# Antibody mutations against a DUF1127 domain-containing protein

The surface this antibody Fv covers on its target, a DUF1127 domain-containing protein from Rhodobacterales, combines an extended strand with helices bearing leucines and acidic side chains. All structures and binding changes here come from computational prediction, not laboratory measurement.

Target sequence: MTTHTASADTLGARFETLTANWRTALERRRVYKQTLNELSALSNRELADLGLHRSQLRGIAWQAAYEG

Starting binder: VH: EVQLVESGGGLVQPGGSLRLSCAASGFPFSKYLMNWVRQAPGKGLEWVGEIVENADGVTTHYAESVKGRFTISRDDSKNSLYLQMNSLKTEDTAVYYCARLGHLRLKGVILQTRSQPWGQGTTVTVSS VL: DIVMTQTPLSLSVTPGQPASISCKSSQSLESRYRYNNLNWVLQKPGQSPQRLIYEVSNRASGVPDRFSGSGSGTDFTLKISRVEAEDVGVYYCMQGNNGQTFGQGTKLEIK

The predicted pose of the binder on its target:
């Protein structure tokens, strides 16, 4: 069974990736960059409401783009 | 501090129209799916509809009981959510809540929040 | 539309005793990542509704650990291990997979 994050319980937040829709290497890189940019623009308070820390954002964006 | 404050409720005759507002503060309003929920006197909660702005534009969805009569809109520059109610019926009598029930939808992920703020509600009475 | 069905619709419980509320959805709420967007909401008398449980089993901030949620797919349960007087109100399950829909509500009263 594949999970969409190895640290879901530790983060206290749940997320669902949409990577089944990304088919080319270029599309995946664009998803990674845009997801990371959008997550990085959130304040630390907003990330806490999502159960996330800033140190986790690259991993989440990577999973969204590449580990569908 | 996250706040949602509804306004615009009142007494209106059947067939009439009314516009409700919800002022949001304390969170990045434009990034969240927003909801209207209503509760008729002595009844349970009934979802009215939702609105979200994503990369592909504005998306709305409505309960069948209000589809075609109610329109949800938002003004992100004013952190405000609206419900335009037309062709009102007596069964639309309810307390109307705005709520952030949903999730944050980004390009490659959907994220659930730990908090779910609700407003205090505004009362709409549809009566002759 | 996803229909949410709660049982029972009313509960009368002696303080200190457990309570259990069932919620069934007309369609599976399970995503391909095994997450279910199933929430429990409590409306205390005279108050706005408030989230109690999100994503089946996660307690919202400030919710005591005597509240627990479980289930997957179409069958979900809210349990209160020891009912207290402040627990009175109406409990709703709510799905968020396709729009938002509420169960009919379960009114909890103290005997």
């Amino acid at each position: 069974m594949t999970t969409h994050t190895a640290s879901a319980d530790t983060l206290g937040a749940r997320f669902e990736t949409l990577t089944a829709n990304w088919r080319t290497a270029l599309e995946r890189r664009r998803v990674y960059k845009q997801t990371l940019n959008e997550l990085s623009a959130l304040s630390n308070r907003e990330l806490a409401d999502l159960g996330l820390h800033r140190s986790q954002l690259r991993g989440i964006a990577w999973q969204a783009a590449y580990e569908g | 501090e996250v706040q949602l404050v509804e306004s615009g409720g009142g007494l209106v005759q059947p067939g009439g129209s009314l516009r409700l507002s919800c002022a949001a503060s304390g969170f990045p309003f434009s990034k969240y799916l927003m909801n209207w929920v209503r509760q008729a006197p002595g009844k349970g909660l009934e979802w009215v509809g939702e609105i979200v702005e994503n990369a592909d534009g504005v998306t709305t969805h409505y309960a069948e009981s209000v589809k075609g009569r109610f329109t949800i809109s938002r003004d992100d520059s004013k952190n405000s959510l609206y419900l335009q109610m037309n062709s009102l019926k007596t069964e639309d009598t309810a307390v109307y809540y705005c709520a952030r029930l949903g999730h944050l939808r980004l390009k490659g992920v959907i994220l659930q929040t730990r908090s779910q703020p609700w407003g205090q509600g505004t009362t709409v009475t549809v009566s002759s | 539309d996803i229909v949410m069905t709660q049982t029972p619709l009313s509960l009368s419980v002696t303080p200190g005793q457990p309570a259990s509320i069932s919620c069934k959805s007309s369609q599976s709420l399970e995503s391909r990542y095994r997450y279910n967007n199933l929430n429990w909401v409590l409306q205390k008398p005279g108050q706005s509704p408030q989230r109690l449980i999100y994503e089946v089993s996660n307690r919202a901030s400030g919710v005591p650990d005597r509240f627990s949620g479980s289930g997957s797919g179409t069958d979900f349960t809210l349990k209160i291990s020891r009912v207290e007087a402040e627990d009175v109100g109406v409990y709703y399950c709510m799905q968020g997979n396709n729009g938002q829909t509420f169960g009919q509500g379960t009114k909890l009263e103290i005997k």

H: and L: mark the binder's heavy and light chains, each numbered sequentially, and unprefixed residues belong to the target. Each trial mutates the reference, the best design so far, beginning with the starting binder.

## H:R100K and H:L104Y

Would H:R100K with H:L104Y make the complex more or less stable? Much less stable, by prediction. In the reference's CDR-H3 loop, H:R100 forms a salt bridge with D49 and H:L104 rests against L50. The variant has no reliable placement, so its contacts are unknown.

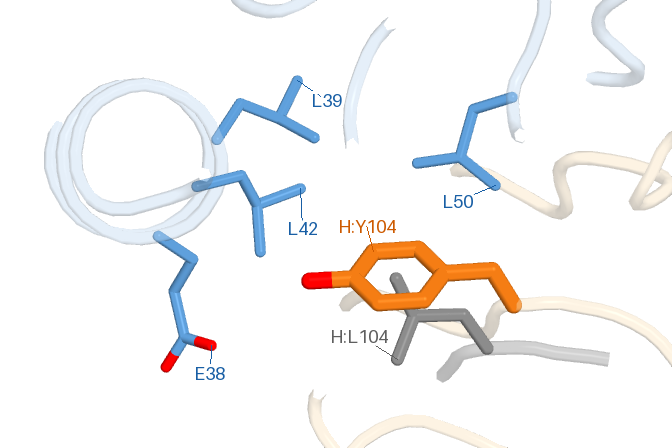
H:L104Y near E38, L39, L42 and L50, with the old side chain gray, the new one orange and target residues blue. Throughout, dashed lines are the polar contacts of just the one model drawn; some don't hold up in repeat predictions, and the text doesn't count them.

## H:L104N, H:I110E and H:R114H

Does predicted binding fall after these three mutations? Yes, sharply. H:L104 and H:I110 normally cover L50 and L18, while H:R114 lies against D49 and G51. No dependable pose remains. Polar replacements plausibly suit the target's leucines poorly, though no mutation is isolated.

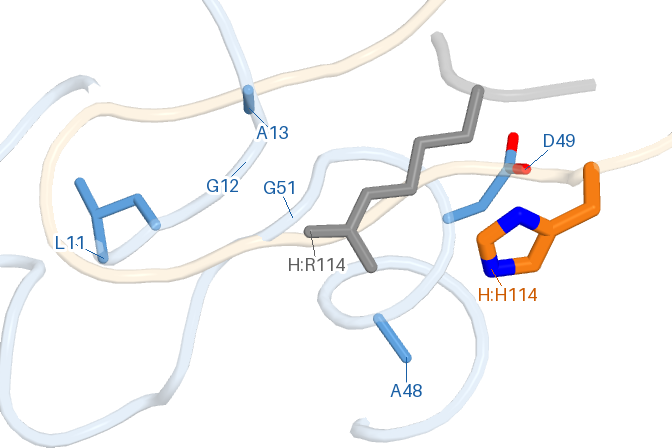
H:R114H overlaid on the reference pose, near A48, D49 and G51.

## H:R100K

Would ordering H:R100K alone give a better binder? No, a far worse one is predicted. Lysine keeps the charge that pairs with D49, yet the binder finds no convincing position. This suggests that D49 needs arginine's reach or its forked hydrogen-bonding group.

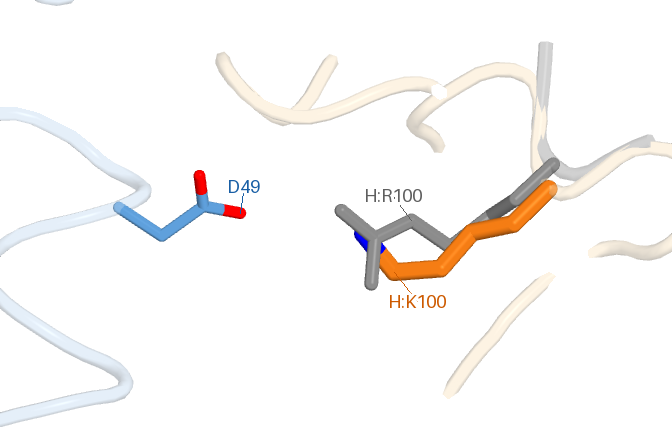
H:R100K overlaid on the reference pose, beside D49.

## H:S115Y

Does H:S115Y make a better or a worse binder? A much worse one, as modelled. The serine hydrogen-bonds to D49 through both backbone and side chain. The variant cannot be placed reliably, perhaps because tyrosine's ring holds its hydroxyl too far out.

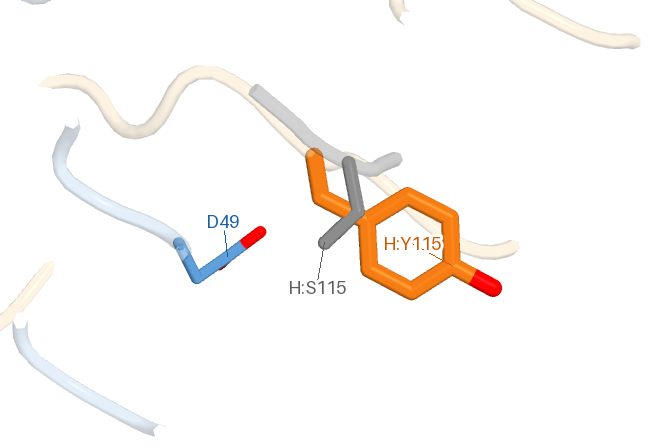
H:S115Y overlaid on the reference pose, beside D49.

## H:V109I, L:S31K and L:R32V

With these mutations, is the complex more or less stable? Far less stable, the prediction says. H:V109 fits against T17 and T35, while L:S31 and L:R32 in CDR-L1 only graze E16 and T17. The new pose is uncertain, and the contacts single out no cause.

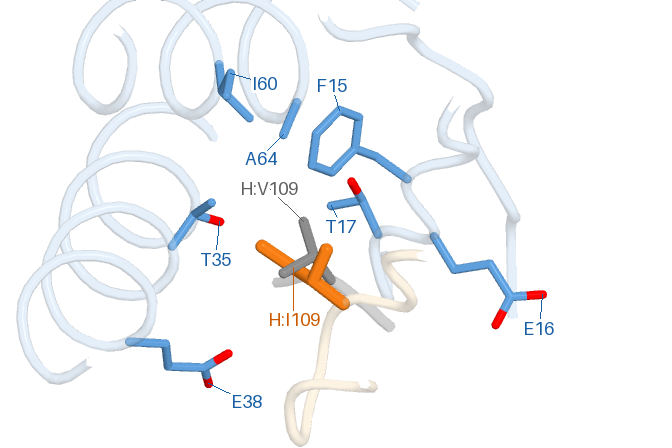
H:V109I among F15, T17, T35 and E38.

## H:K31N, H:Q112K and L:S31K

Does modelled binding drop with this trio? Yes, it drops. In the reference, H:Q112 pairs backbone to backbone with R14, L:S31 brushes E16, and H:K31 has no lasting partner. These contacts do not explain the loss, and the variant's position is unresolved.

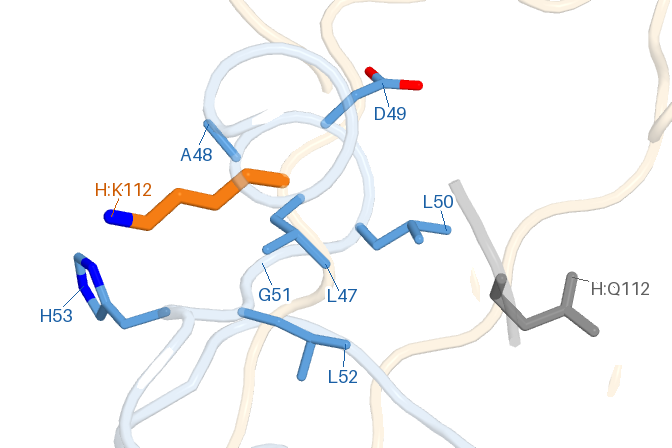
H:Q112K overlaid on the reference pose, with D49, L50, G51 and L52.

## H:K31D and L:Y33N

Would choosing H:K31D with L:Y33N improve the binder? No, it is expected to be far worse. L:Y33 lies against E16, a contact the smaller asparagine may not sustain, and H:D31 adds negative charge against a partly acidic site. Either could matter, but no trustworthy pose emerges.

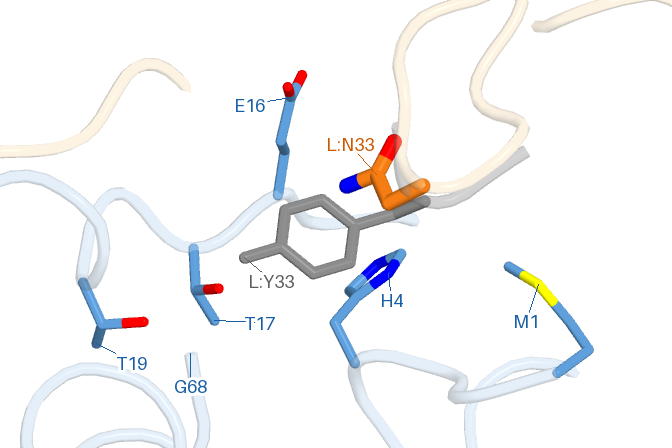
L:Y33N overlaid on the reference pose, near E16, T17 and T19.

## H:G108A

Is the binder better or worse with H:G108A? Worse, by prediction. Alanine keeps glycine's backbone hydrogen bond with L18 but loses the one to T35. The binder shifts, parting H:K107 from V31 and H:R114 from G51. The methyl group seems to disturb the loop without adding compensating contacts.

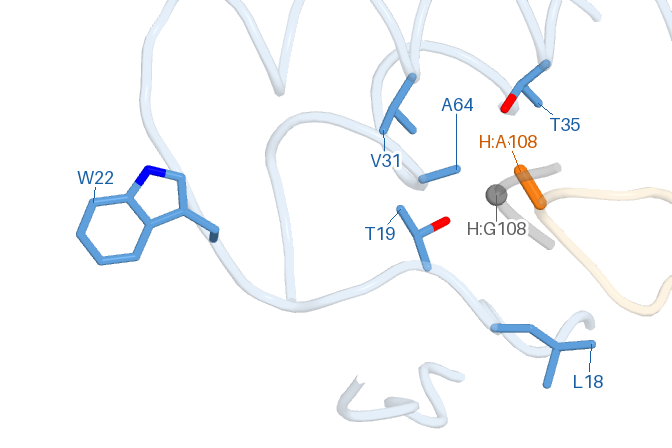
H:G108A among L18, W22, V31 and T35.

## H:R100E, H:I110N and L:R34Y

Would these substitutions leave the complex more or less stable? Much less stable in the model, with no settled pose. H:R100E reverses the charge facing D49, and H:I110N puts a polar group where isoleucine covers L18. Both are plausible causes, while L:R34 has no steady contact to lose.

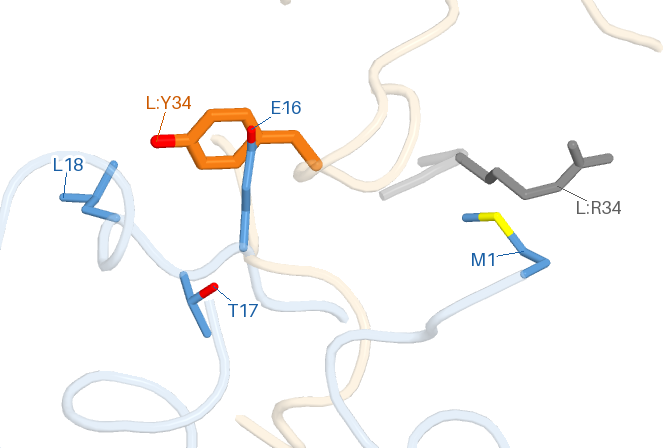
L:R34Y overlaid on the reference pose, near E16, T17 and L18.

## H:R114V, L:Y35N and L:E55A

Does computed binding weaken after these changes? Yes, greatly. H:R114 bonds to the backbone of D49 and leans on D49 and G51. L:Y35 skims T5 and A8, and L:E55 skims R14. Branched valine might distort the backbone pairing, but the variant's placement is too doubtful to tell.

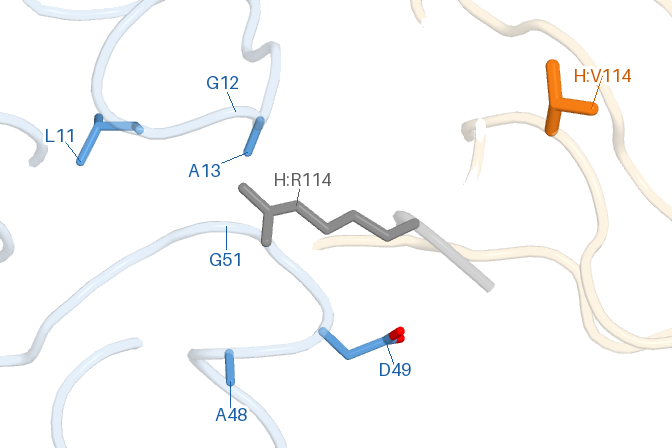
H:R114V overlaid on the reference pose, near A48, D49 and G51.

## H:K31R, L:Y33R and L:N58L

Would ordering this combination give a better binder? Yes, a better one is predicted, and it becomes the reference. H:R31 forms a salt bridge with E46, where lysine had no steady partner. L:R33 trades tyrosine's contact with E16 for packing against F15 and hydrogen bonds to Q63 and the F15 backbone. L:L58 just reaches R14, and H:L104 gains L42. The arginines' new polar bonds may explain the gain, but the three mutations share the credit.

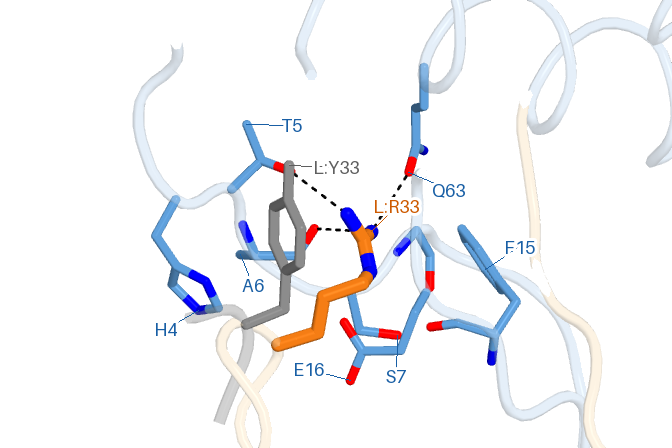
L:Y33R near F15, E16 and Q63.

## H:K107P, L:R32I and L:L58K

Do these mutations make a better or a worse binder? A far worse one, as computed. Proline keeps the Q34 contact of H:K107 but loses V31 and the backbone bond to E38. L:I32 gives up a hydrogen bond to the G68 backbone, and L:K58 brings positive charge close to R14. Elsewhere, H:R31 switches from E46 to E38, and H:L104 leaves L42.

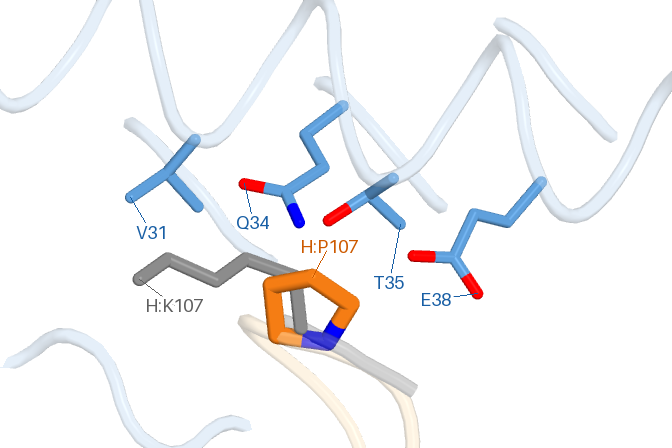
H:K107P beside V31, Q34, T35 and E38.

## H:L111V and L:R33Y

Is the complex more or less stable with H:L111V and L:R33Y? Predicted stability is far lower. H:L111 spans F15 and L50, which the shorter valine may fail to do, and restoring tyrosine removes the arginine that bonds to F15 and Q63. No reliable pose shows what replaces these contacts.

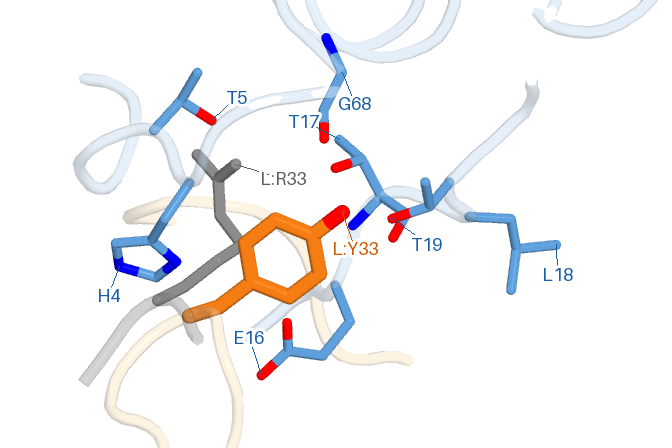
L:R33Y overlaid on the reference pose, near E16, T17 and L18.

## H:G108Y

Does predicted binding go down after H:G108Y? No, it goes up, and this variant becomes the reference. Tyrosine keeps the backbone bond with L18, loses the one to T35, and settles against W22, V31 and Q34. H:R105 gains L18, while H:K107 leaves V31 and L:Y35 leaves R14. Unlike alanine, the ring apparently covers enough surface to repay the loss of glycine.

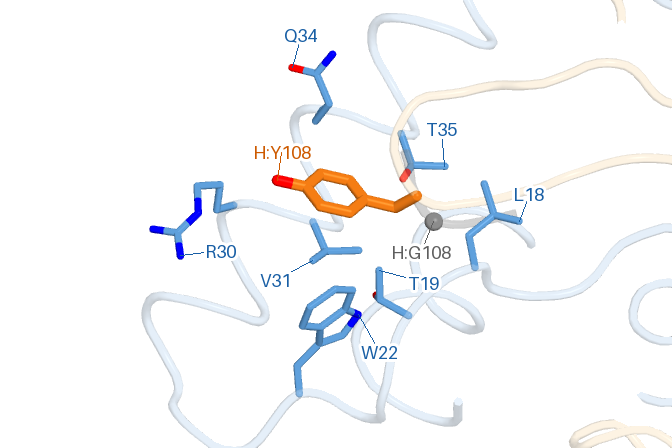
H:G108Y among L18, W22, V31 and Q34.

## H:L106R, H:V109L and H:Q112G

Would adopting these CDR-H3 mutations improve the binder? No, it is modelled as far worse, without a dependable pose. H:L106 normally meets E38 and L39, and H:V109 nestles among F15, T17 and T35. Added charge or bulk could spoil this packing, and glycine could loosen the backbone pairing of H:Q112 with R14.

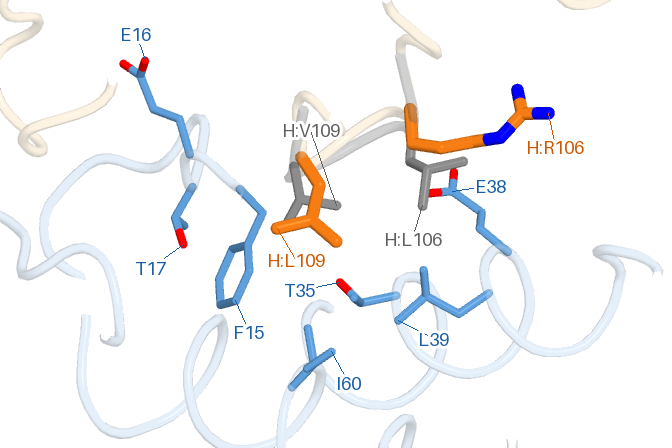
H:V109L and H:L106R near F15, T17, T35, E38 and L39.

## H:T113D, H:R114N and L:R33M

Is this triple mutant a better or a worse binder? Much worse, by prediction. H:T113 and H:R114 both sit against D49 and L50. In the shifted variant, H:D113 has no steady partner, H:N114 meets R14, and L:M33 contacts E38 instead of F15. The H:R100 salt bridge also breaks. Repulsion between the new aspartate and D49 may contribute.

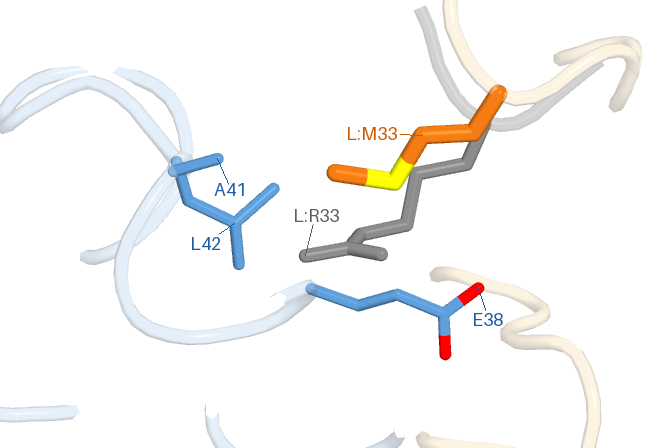
L:R33M near E38, A41 and L42, with the reference overlaid on the new pose.

## H:K107P

Would H:K107P alone make the complex more or less stable? Far less stable, as computed. Lysine touches Q34 and bonds to E38 through its backbone, whereas proline only grazes V31 and T35. The binder shifts, and H:Y108 loses W22 and its bond with L18. Proline's rigid ring and missing amide hydrogen are likely causes.

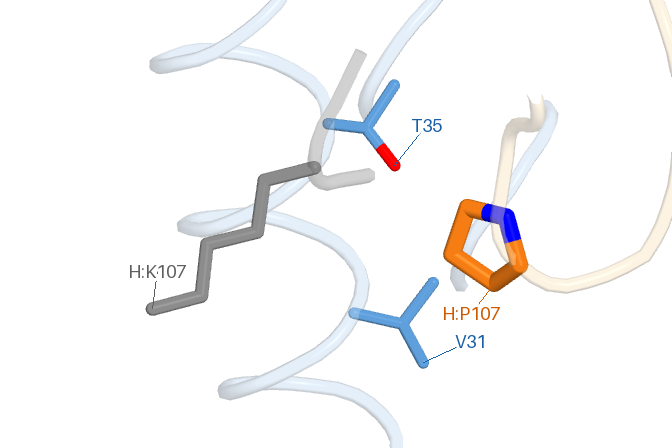
H:K107P near V31 and T35, with the reference overlaid on the new pose.

## H:R31K and H:L101E

Does modelled binding decline with H:R31K and H:L101E? No, it rises, and both mutations are kept. The restored lysine forms a salt bridge with E38 in place of arginine's with E46. Neither H:L101 nor H:E101 contacts the target steadily, while H:R105 loses L18 and L:R33 loses F15. The contacts do not clearly explain the gain.

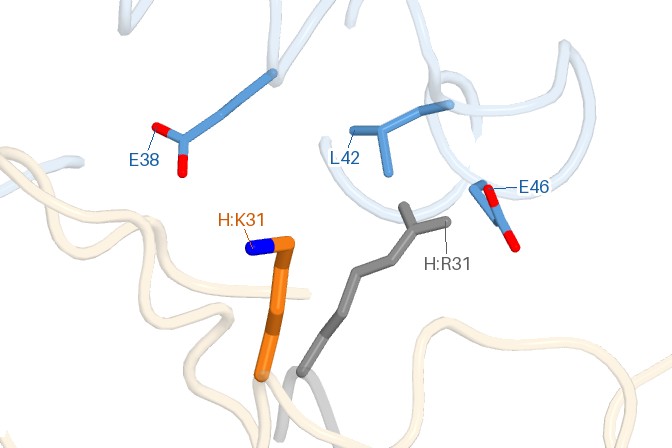
H:R31K near E38, L42 and E46.

## What the target wants from a binder

The best design carries H:L101E, H:G108Y, L:Y33R and L:N58L. It ranks far above the start, and its interface is predicted with confidence.

Final binder: VH: EVQLVESGGGLVQPGGSLRLSCAASGFPFSKYLMNWVRQAPGKGLEWVGEIVENADGVTTHYAESVKGRFTISRDDSKNSLYLQMNSLKTEDTAVYYCAREGHLRLKYVILQTRSQPWGQGTTVTVSS VL: DIVMTQTPLSLSVTPGQPASISCKSSQSLESRRRYNNLNWVLQKPGQSPQRLIYEVSLRASGVPDRFSGSGSGTDFTLKISRVEAEDVGVYYCMQGNNGQTFGQGTKLEIK

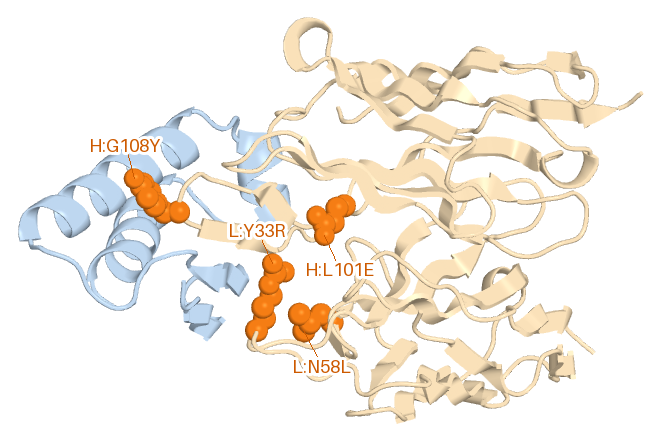
The whole final complex, with the target pale blue, the binder pale orange and side chains that differ from the start as orange spheres.

The predictions favor a CDR-H3 that pairs with the target's backbone, joining H:Y108, H:I110 and H:Q112 to L18, E16 and R14. The aromatic ring of H:Y108 covers V31 and Q34, while aliphatic H:L104, H:L106, H:V109 and H:L111 cover F15, L39 and L50. D49 is held by arginine at H:100, a small hydroxyl side chain at H:115 and the backbone of H:R114.

Around this core, the favored design matches charges, pairing H:K31 with E38, L:R33 with E16 and L:E55 with R14, though none of these is tested alone.

The predictions argue most directly against lysine at H:100, proline at H:107, alanine at H:108 and tyrosine at H:115. More tentatively, the combined mutations disfavor polar replacements for the loop's hydrophobic contacts and acidic side chains facing D49.